Side-chain replacements in a nanobody directed at HupF

The target is the hydrogenase assembly protein HupF.

Target sequence: MCLGIPGRIVEIVDDSFDIAKVEVSGVKRNVSITLVRAEGIAPGDWVLVHVGFAMSKINEQEAMETQKALKLMGDPYTDELAMFHKSQIE

Starting nanobody, numbered sequentially along the chain: EVQLVESGGGLVQPGRSLTLSCAASGFTSDNPQEGWYRQAPGKQRELVAAIVFDRTKYADSVKGRFTISRDNAKNSIYLQMNSLRPEDTALYYCARIDFDAGSELIVWGQGTQVTVSS

Folding the sequences together gives this model.
Amino acid sequence: MCLGIPGRIVEIVDDSFDIAKVEVSGVKRNVSITLVRAEGIAPGDWVLVHVGFAMSKINEQEAMETQKALKLMGDPYTDELAMFHKSQIE
Amino acid sequence: EVQLVESGGGLVQPGRSLTLSCAASGFTSDNPQEGWYRQAPGKQRELVAAIVFDRTKYADSVKGRFTISRDNAKNSIYLQMNSLRPEDTALYYCARIDFDAGSELIVWGQGTQVTVSS
Repeated sequence: MCLGIPGRIVEIVDDSFDIAKVEVSGVKRNVSITLVRAEGIAPGDWVLVHVGFAMSKINEQEAMETQKALKLMGDPYTDELAMFHKSQIE
Repeated sequence: EVQLVESGGGLVQPGRSLTLSCAASGFTSDNPQEGWYRQAPGKQRELVAAIVFDRTKYADSVKGRFTISRDNAKNSIYLQMNSLRPEDTALYYCARIDFDAGSELIVWGQGTQVTVSS
């Protein structure tokens, strides 16, 4: 099971390859949105991100609840955040 | 250095089939996203099929006719194209995308031409 970290879509960076810039805890990184593009992705939307890939679209309430649950888990949250910080498309 | 080499393109009649291959050379680490894209003259490049982790995505125009597959032992992906139509005529590219610490790895092939004509 893939563990995702909530992130907020800031902008669509590359329509050709479905790349969006996503913010997690003040850090912005490019993320592949190929899996979720058909659900309608726009700035302000929330997604669950795993290692630079948006795995599902979620609403704001789900994002807040998921973030609280992940922070209580400790190591899985820290691992996902580290992977997000390492993922970068320039 | 990772390089992608497409092959299998050509001129075929409508209704026939083709298999495109994309061989990667270089390091052999897992690639979270691999896919086929195409661009016809005067049109924007579009996704044809992609594998993202264990999930596949297809363009609506090719669902049921095209199948993407991966052979990790050969470090290759394939696109099986059945029931080809003139509108499938395009330059077909494979691409890999991988997010790594401190760098981005987006690799495109040079493309292989598919022409579907009587």

Every structure and every effect on binding described here is a computational prediction, not a measurement.

1. Each round modifies the template, the best design so far, which is initially the starting nanobody. The first makes the replacements Gln33→Tyr in CDR1 and Ile97→Leu and Glu104→Arg in CDR3. Gln33 hydrogen-bonds to target Ser32 and Thr34 and lies against target Phe53, Ile97 touches target Phe17 and Phe53, and Glu104 meets target Ile89. With these replacements in place, the nanobody is predicted to bind worse, and the template stands. No reliable model of the complex emerges; losing the glutamine's hydrogen bonds is one possible cause.

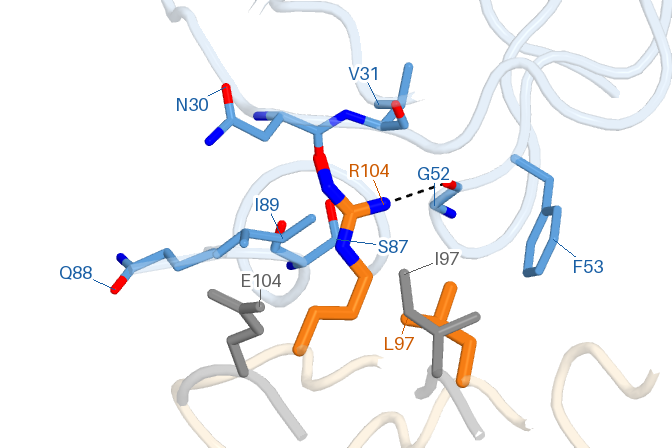
Glu104→Arg and Ile97→Leu near target Phe53, Gln88 and Ile89, with old side chains gray, new ones orange and target residues blue. Each close-up shows one of several predicted models, with close polar atoms joined by dashes; only those that persist from model to model count as bonds in the text.

2. Gln33→His, Phe99→Leu and Glu104→Lys revisit two of those positions and add CDR3's Phe99, whose ring touches target Val31, Ser32, Gly52, Phe53 and Ser87 through Ile89. Predicted affinity worsens. The variant's placement is uncertain, but leucine probably covers less of this broad surface, and histidine may not reproduce the glutamine's bonding geometry.

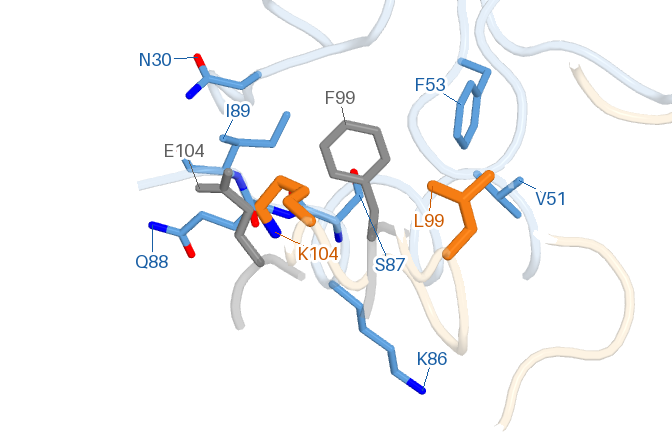
Phe99→Leu and Glu104→Lys, overlaid on the template's pose, near target Phe53, Ser87 and Ile89.

3. Val52→Ala shortens a CDR2 side chain that rests against target Thr34, Leu35 and Phe53. Computed affinity afterwards stands below that of the template. Although the new contacts cannot be assigned, this lone replacement suggests that the valine's methyl groups fill useful space on a largely nonpolar patch.

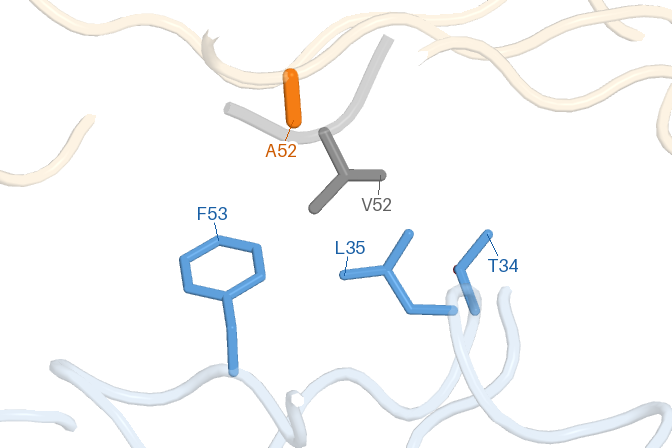
Val52→Ala, overlaid on the template's pose, beside target Thr34, Leu35 and Phe53.

4. Lys57→Trp in CDR2 is paired with Ala101→Gln in CDR3. Lys57 leans on target Leu35 and hydrogen-bonds to its backbone, whereas Ala101 only grazes target Lys86. The pair is expected to weaken binding. No dependable pose results, though a rigid indole may be unable to reach the backbone as the flexible lysine does.

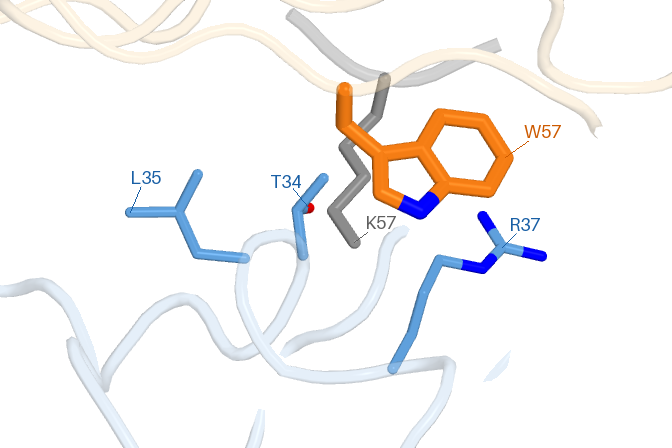
Lys57→Trp beside target Thr34, Leu35 and Arg37.

5. This round combines Phe53→Arg in CDR2 with Ser103→Asn in CDR3. The nanobody's Phe53 lies against His50, Val51, Phe53 and Met55 of the target, while Ser103 scarcely reaches target Gln88. Set against the template, the variant is modelled as a weaker binder. Its position is unresolved, but placing a charge on a mostly hydrophobic surface is a likely cost.

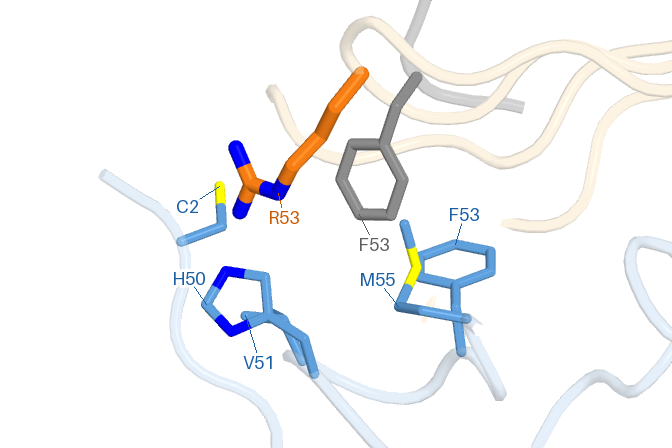
Nanobody Phe53→Arg among target His50, Val51, Phe53 and Met55.

6. Pro32→Ser and Gln33→Glu in CDR1 accompany Ile97→Leu. All three original residues touch target Phe53, and Gln33 also bonds to target Ser32 and Thr34. With these replacements, the predicted complex seems more loosely bound. Its geometry is unclear and no single replacement can be blamed, although glutamate both adds a charge and removes the amide's hydrogen-bond donor.

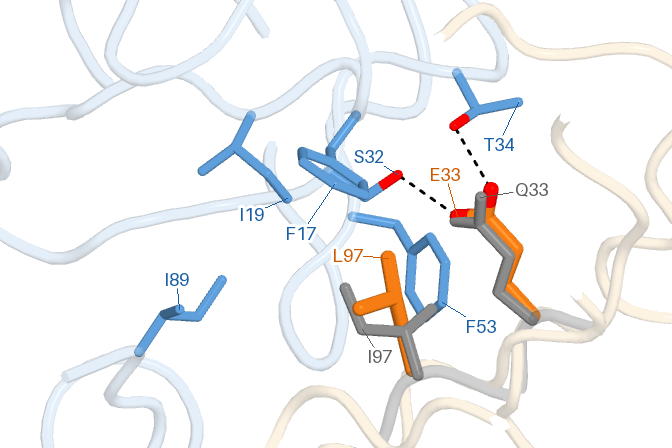
Gln33→Glu and Ile97→Leu near target Phe17, Ser32, Thr34 and Phe53.

7. Leu105→Ile alters a CDR3 residue that has no lasting contact with the target. With it in place, the nanobody is predicted to bind about the same, so the starting design remains the template. Isoleucine also stays clear of the target, which probably explains the tolerance. Elsewhere, packing against target Thr34 passes from nanobody Val52 to Gln33.

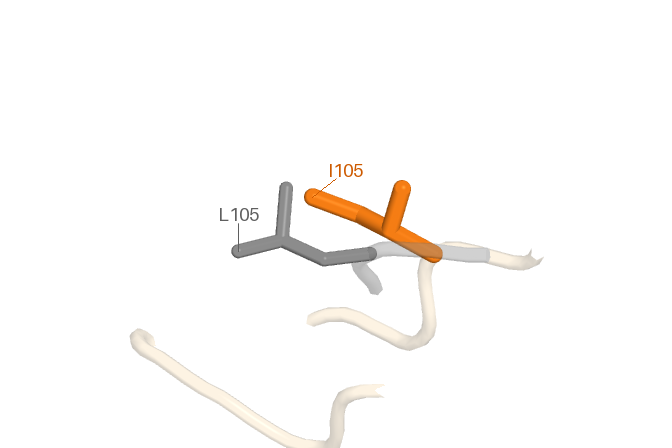
Leu105→Ile, with no target residue near enough to be drawn.

8. Glu34→Met in CDR1 is made together with Ala95→Val at the base of CDR3. Glu34 has no consistent partner on the target, and Ala95 touches target Phe17. Predicted affinity improves, and the variant becomes the template. Val95 keeps the Phe17 contact and framework Arg45 joins it, while Met34 remains outside the interface. Nanobody Val52, Phe53 and Ile97 loosen from target Thr34, Val51 and Phe17, respectively. Valine may fit the aromatic ring more snugly, but an indirect contribution from methionine cannot be excluded.

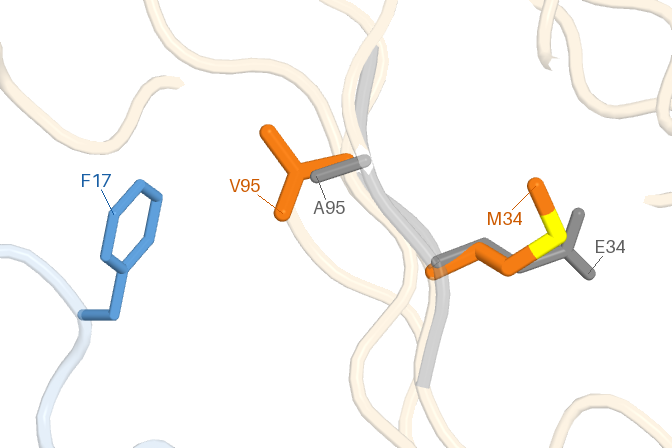
Ala95→Val and Glu34→Met, shown with target Phe17.

9. Phe99→Leu, Ala101→Leu and Ile106→Trp all fall in CDR3. In the new template, Phe99 covers target Asn30, Val31, Ser32, Gly52 and Phe53, Ala101 brushes target Lys86 and Gln88, and Ile106 rests on target Phe17. Computed affinity stands far below that of the template. The variant cannot be placed reliably; removing the ring at 99 and crowding Phe17 with tryptophan are both plausible causes.

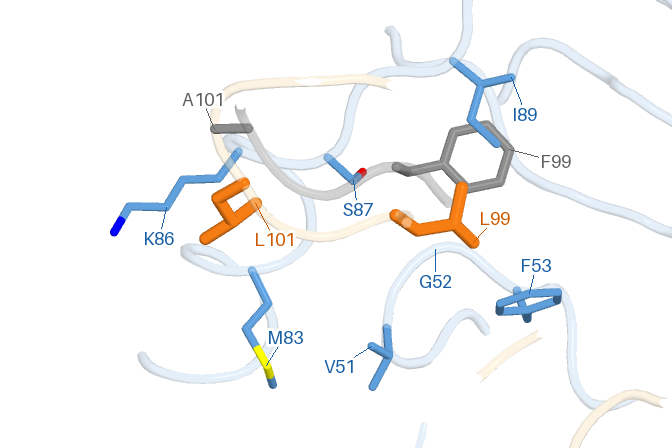
Phe99→Leu and Ala101→Leu near target Gly52, Phe53, Lys86 and Ser87.

10. Ile106→Val takes one carbon from a CDR3 side chain lying against target Phe17. It is expected to leave binding about as it is, and the template keeps isoleucine. Valine still reaches Phe17, which suggests that either branched hydrophobic residue is sufficient here.

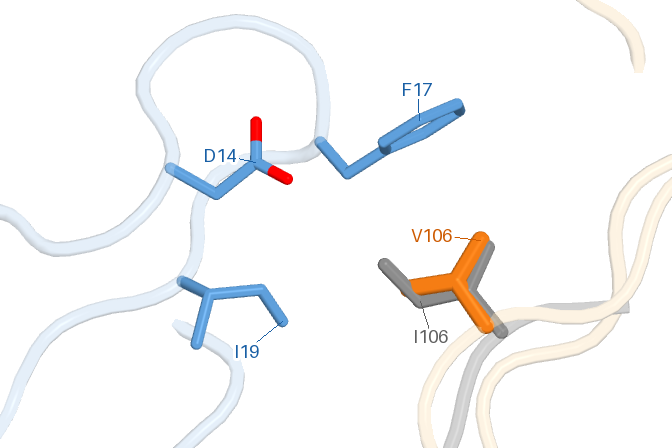
Ile106→Val beside target Asp14, Phe17 and Ile19.

11. Gln33→Glu changes the hydrogen-bonding partner of target Ser32 and Thr34, and Val95→Ala restores the starting residue beside target Phe17. The variant is predicted to be a far weaker binder than the template. No trustworthy structure is available, but it may weaken two parts of the interface at once. Both replacements agree in direction with rounds 6 and 8, though neither is tested alone.

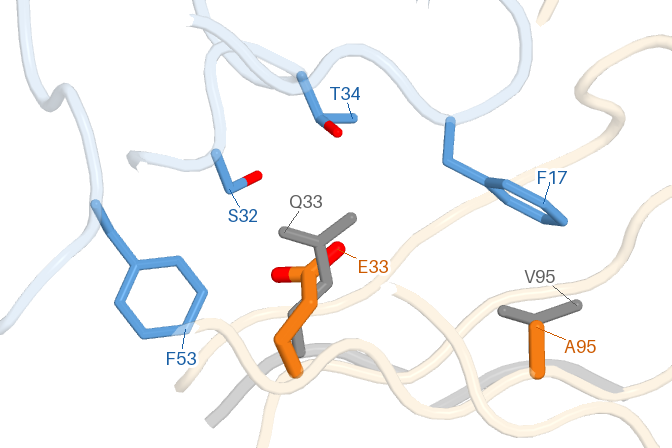
Gln33→Glu and Val95→Ala, overlaid on the template's pose, near target Phe17, Ser32 and Thr34.

12. Val52→Ala and Phe53→Leu shrink adjacent CDR2 residues, the first touching target Leu35 and Phe53, the second target His50, Phe53 and Met55. With both, the modelled complex seems more loosely bound. Ala52 retains its partners, and Leu53 exchanges target His50 for Val51. Nanobody Pro32 and Phe99 lose their packing on target Phe53, although Gln33, Ile97 and Asp100 gain contacts with target Thr34, Phe17 and Gln88, respectively. Given round 3, the alanine could account for the decline.

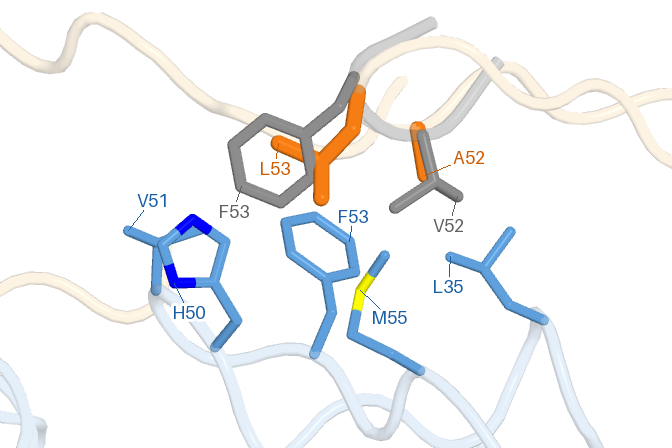
Nanobody Phe53→Leu and Val52→Ala against target Leu35, His50, Val51, Phe53 and Met55.

13. Gln33→Met, Lys57→Leu and Ile106→Asn span all three CDRs. Gln33 bonds to target Ser32 and Thr34, Lys57 now only skims target Thr34 and Leu35, and Ile106 touches target Phe17. With these in place, the nanobody is predicted to bind far worse. Its pose is undetermined, but two mismatches are likely: methionine cannot supply the amide's hydrogen bonds, and asparagine offers a polar group to a nonpolar ring.

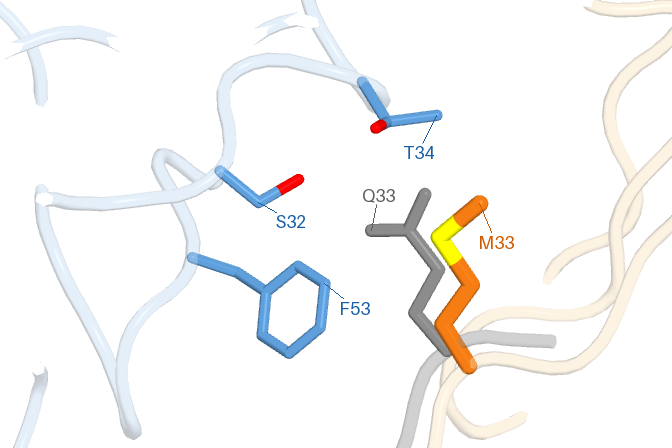
Gln33→Met beside target Ser32, Thr34 and Phe53.

14. Ile97→Asp replaces a CDR3 residue now in only light contact with target Phe17, Ile19 and Phe53. Predicted affinity worsens sharply. No settled arrangement is found. A carboxylate among these hydrophobic residues would probably shed water without compensation, so even a lightly engaged position can constrain the chemistry allowed there.

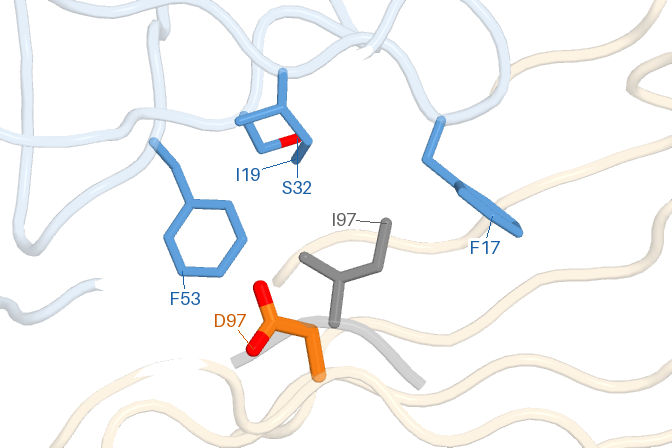
Ile97→Asp, overlaid on the template's pose, among target Phe17, Ile19, Ser32 and Phe53.

15. Ser103→Lys puts a positive charge at a CDR3 position with no persistent target contact. Computed affinity stands far above that of the template, and the replacement is carried forward. The lysine forms no stable contact either, but nanobody Pro32 and Phe53 now reach target Ile89, and Phe99 reaches target Ser87. A change in loop conformation or overall charge may be responsible; direct contact does not explain the gain.

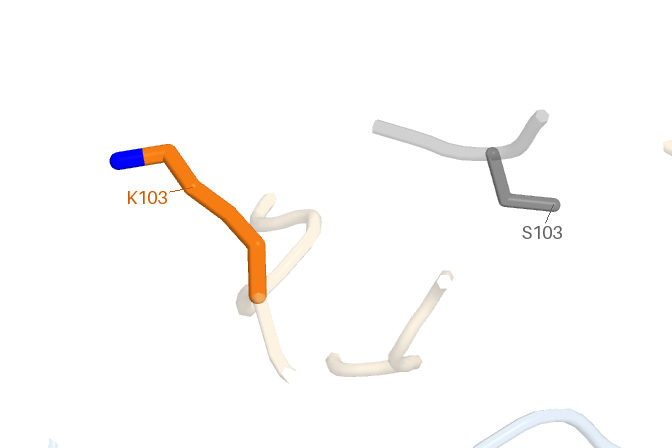
Ser103→Lys, with the previous nanobody overlaid on the new pose and no target residue near enough to be drawn.

16. Phe53→Trp, Phe99→Ser and Glu104→Asn are introduced together. Nanobody Phe53 touches target His50, Phe53, Met55 and Ile89, and Phe99 covers its broad patch, now including target Ser87. Glu104 lies on target Ile19 and hydrogen-bonds to target Asn30, close to the like charge of target Asp14. The combination is expected to weaken binding greatly. Trp53 loses Ile89, Ser99 retains only target Phe53, and Asn104 disengages. Backbone hydrogen bonds from CDR3 to target Lys86 and Ser87 also disappear. The loop's lost grip apparently outweighs both the relief of charge repulsion and new contacts with target Asp18 and Ile19.

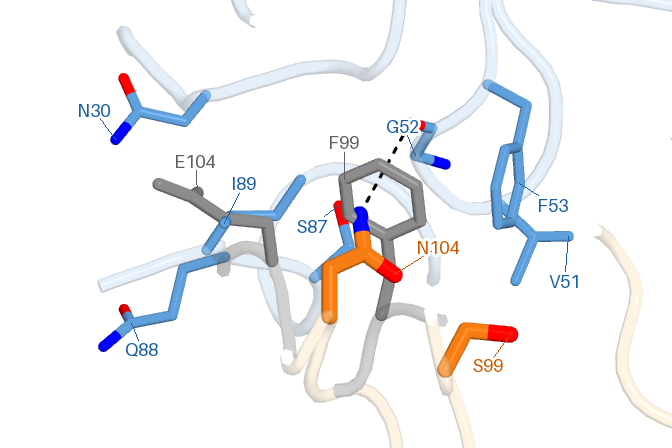
Phe99→Ser and Glu104→Asn, with the template overlaid on the new pose, near target Asn30, Phe53 and Ser87.

17. Val52→Leu and Arg55→Ser in CDR2 are combined with Phe99→Val. Val52 touches target Leu35 and Phe53, Arg55 lies along target Leu35 and Met55 and bonds to the latter's backbone, and Phe99 occupies the same patch as before. Against the template, the variant is modelled as a far weaker binder. Its contacts are uncertain, but serine and valine are probably too short to stand in for arginine and phenylalanine.

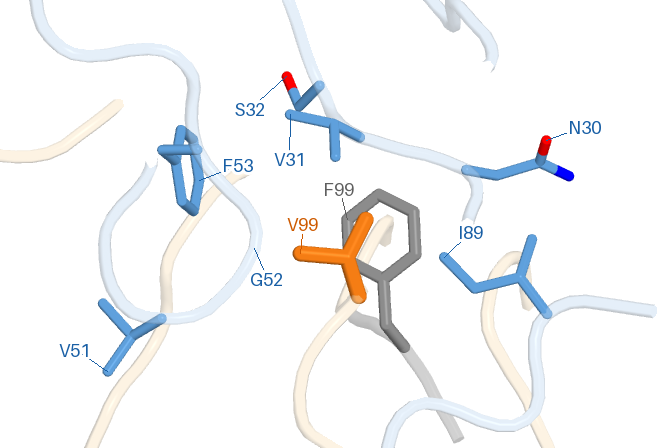
Phe99→Val near target Asn30, Val31, Ser32, Gly52 and Phe53.

18. Pro32→Tyr, Phe53→Leu and Ala101→Asp alter one residue in each CDR. Pro32 touches target Phe53 and Ile89, nanobody Phe53 touches those two as well as target His50 and Met55, and Ala101 shares a backbone hydrogen bond with target Lys86. With these replacements, the predicted complex seems more tightly bound, and all three are retained. Leu53 sits against target Val51, Phe53 and Met55, whereas Tyr32 and Asp101 make only glancing contacts. Nanobody Asn31 gains target Val51, and Gln33 and Val52 close onto target Thr34, although Asp100 loses its backbone bond to target Ser87. CDR1 and CDR2 may be better seated, but the credit cannot be assigned to one replacement.

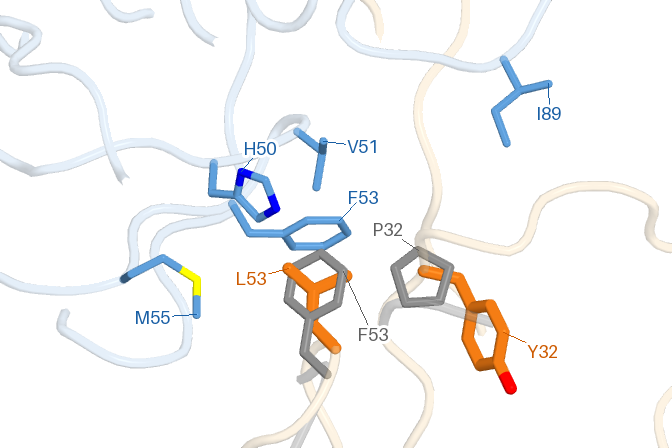
Nanobody Phe53→Leu and Pro32→Tyr near target His50, Val51, Phe53, Met55 and Ile89.

The design from round 18 ranks highest overall, with predicted binding far better than that of the starting nanobody and a confidently modelled interface. It carries Pro32→Tyr, Glu34→Met, Phe53→Leu, Ala95→Val, Ala101→Asp and Ser103→Lys.

Final sequence: EVQLVESGGGLVQPGRSLTLSCAASGFTSDNYQMGWYRQAPGKQRELVAAIVLDRTKYADSVKGRFTISRDNAKNSIYLQMNSLRPEDTALYYCVRIDFDDGKELIVWGQGTQVTVSS

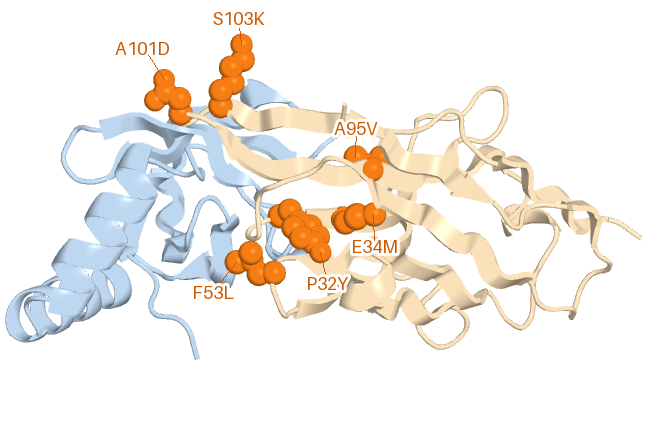
The final complex, with the target pale blue, the nanobody pale orange and the side chains that differ from the start as orange spheres.

The predictions favor a binder that surrounds target Phe17 and Phe53 with well-fitted hydrophobic groups. Phe17 is met by nanobody Val95, Ile97 and Ile106, together with framework Tyr37, Arg45 and Trp108. Branched nonpolar residues suit these CDR3 positions, and valine serves as well as isoleucine at 106. Around target Phe53, the preferred nanobody residues are valine at 52, a hydrophobic residue such as leucine or phenylalanine at 53, and phenylalanine at 99.

Polar contacts complete the modelled interface: Gln33 with target Ser32 and Thr34, Arg45 with target Ser16, Arg55 with the backbone of target Met55, and Gly102 and Glu104 with target Asn30. Every variant that replaces Gln33, Phe99 or Glu104 ranks lower, although each carries other changes too. Lysine is favored over serine at nanobody position 103 despite having no steady partner. The clearest changes to avoid, each tested alone, are shortening Val52 to alanine and placing a negative charge at 97; the combined replacements also argue against a charge at 53, a smaller residue at 99 and loss of the amide at 33.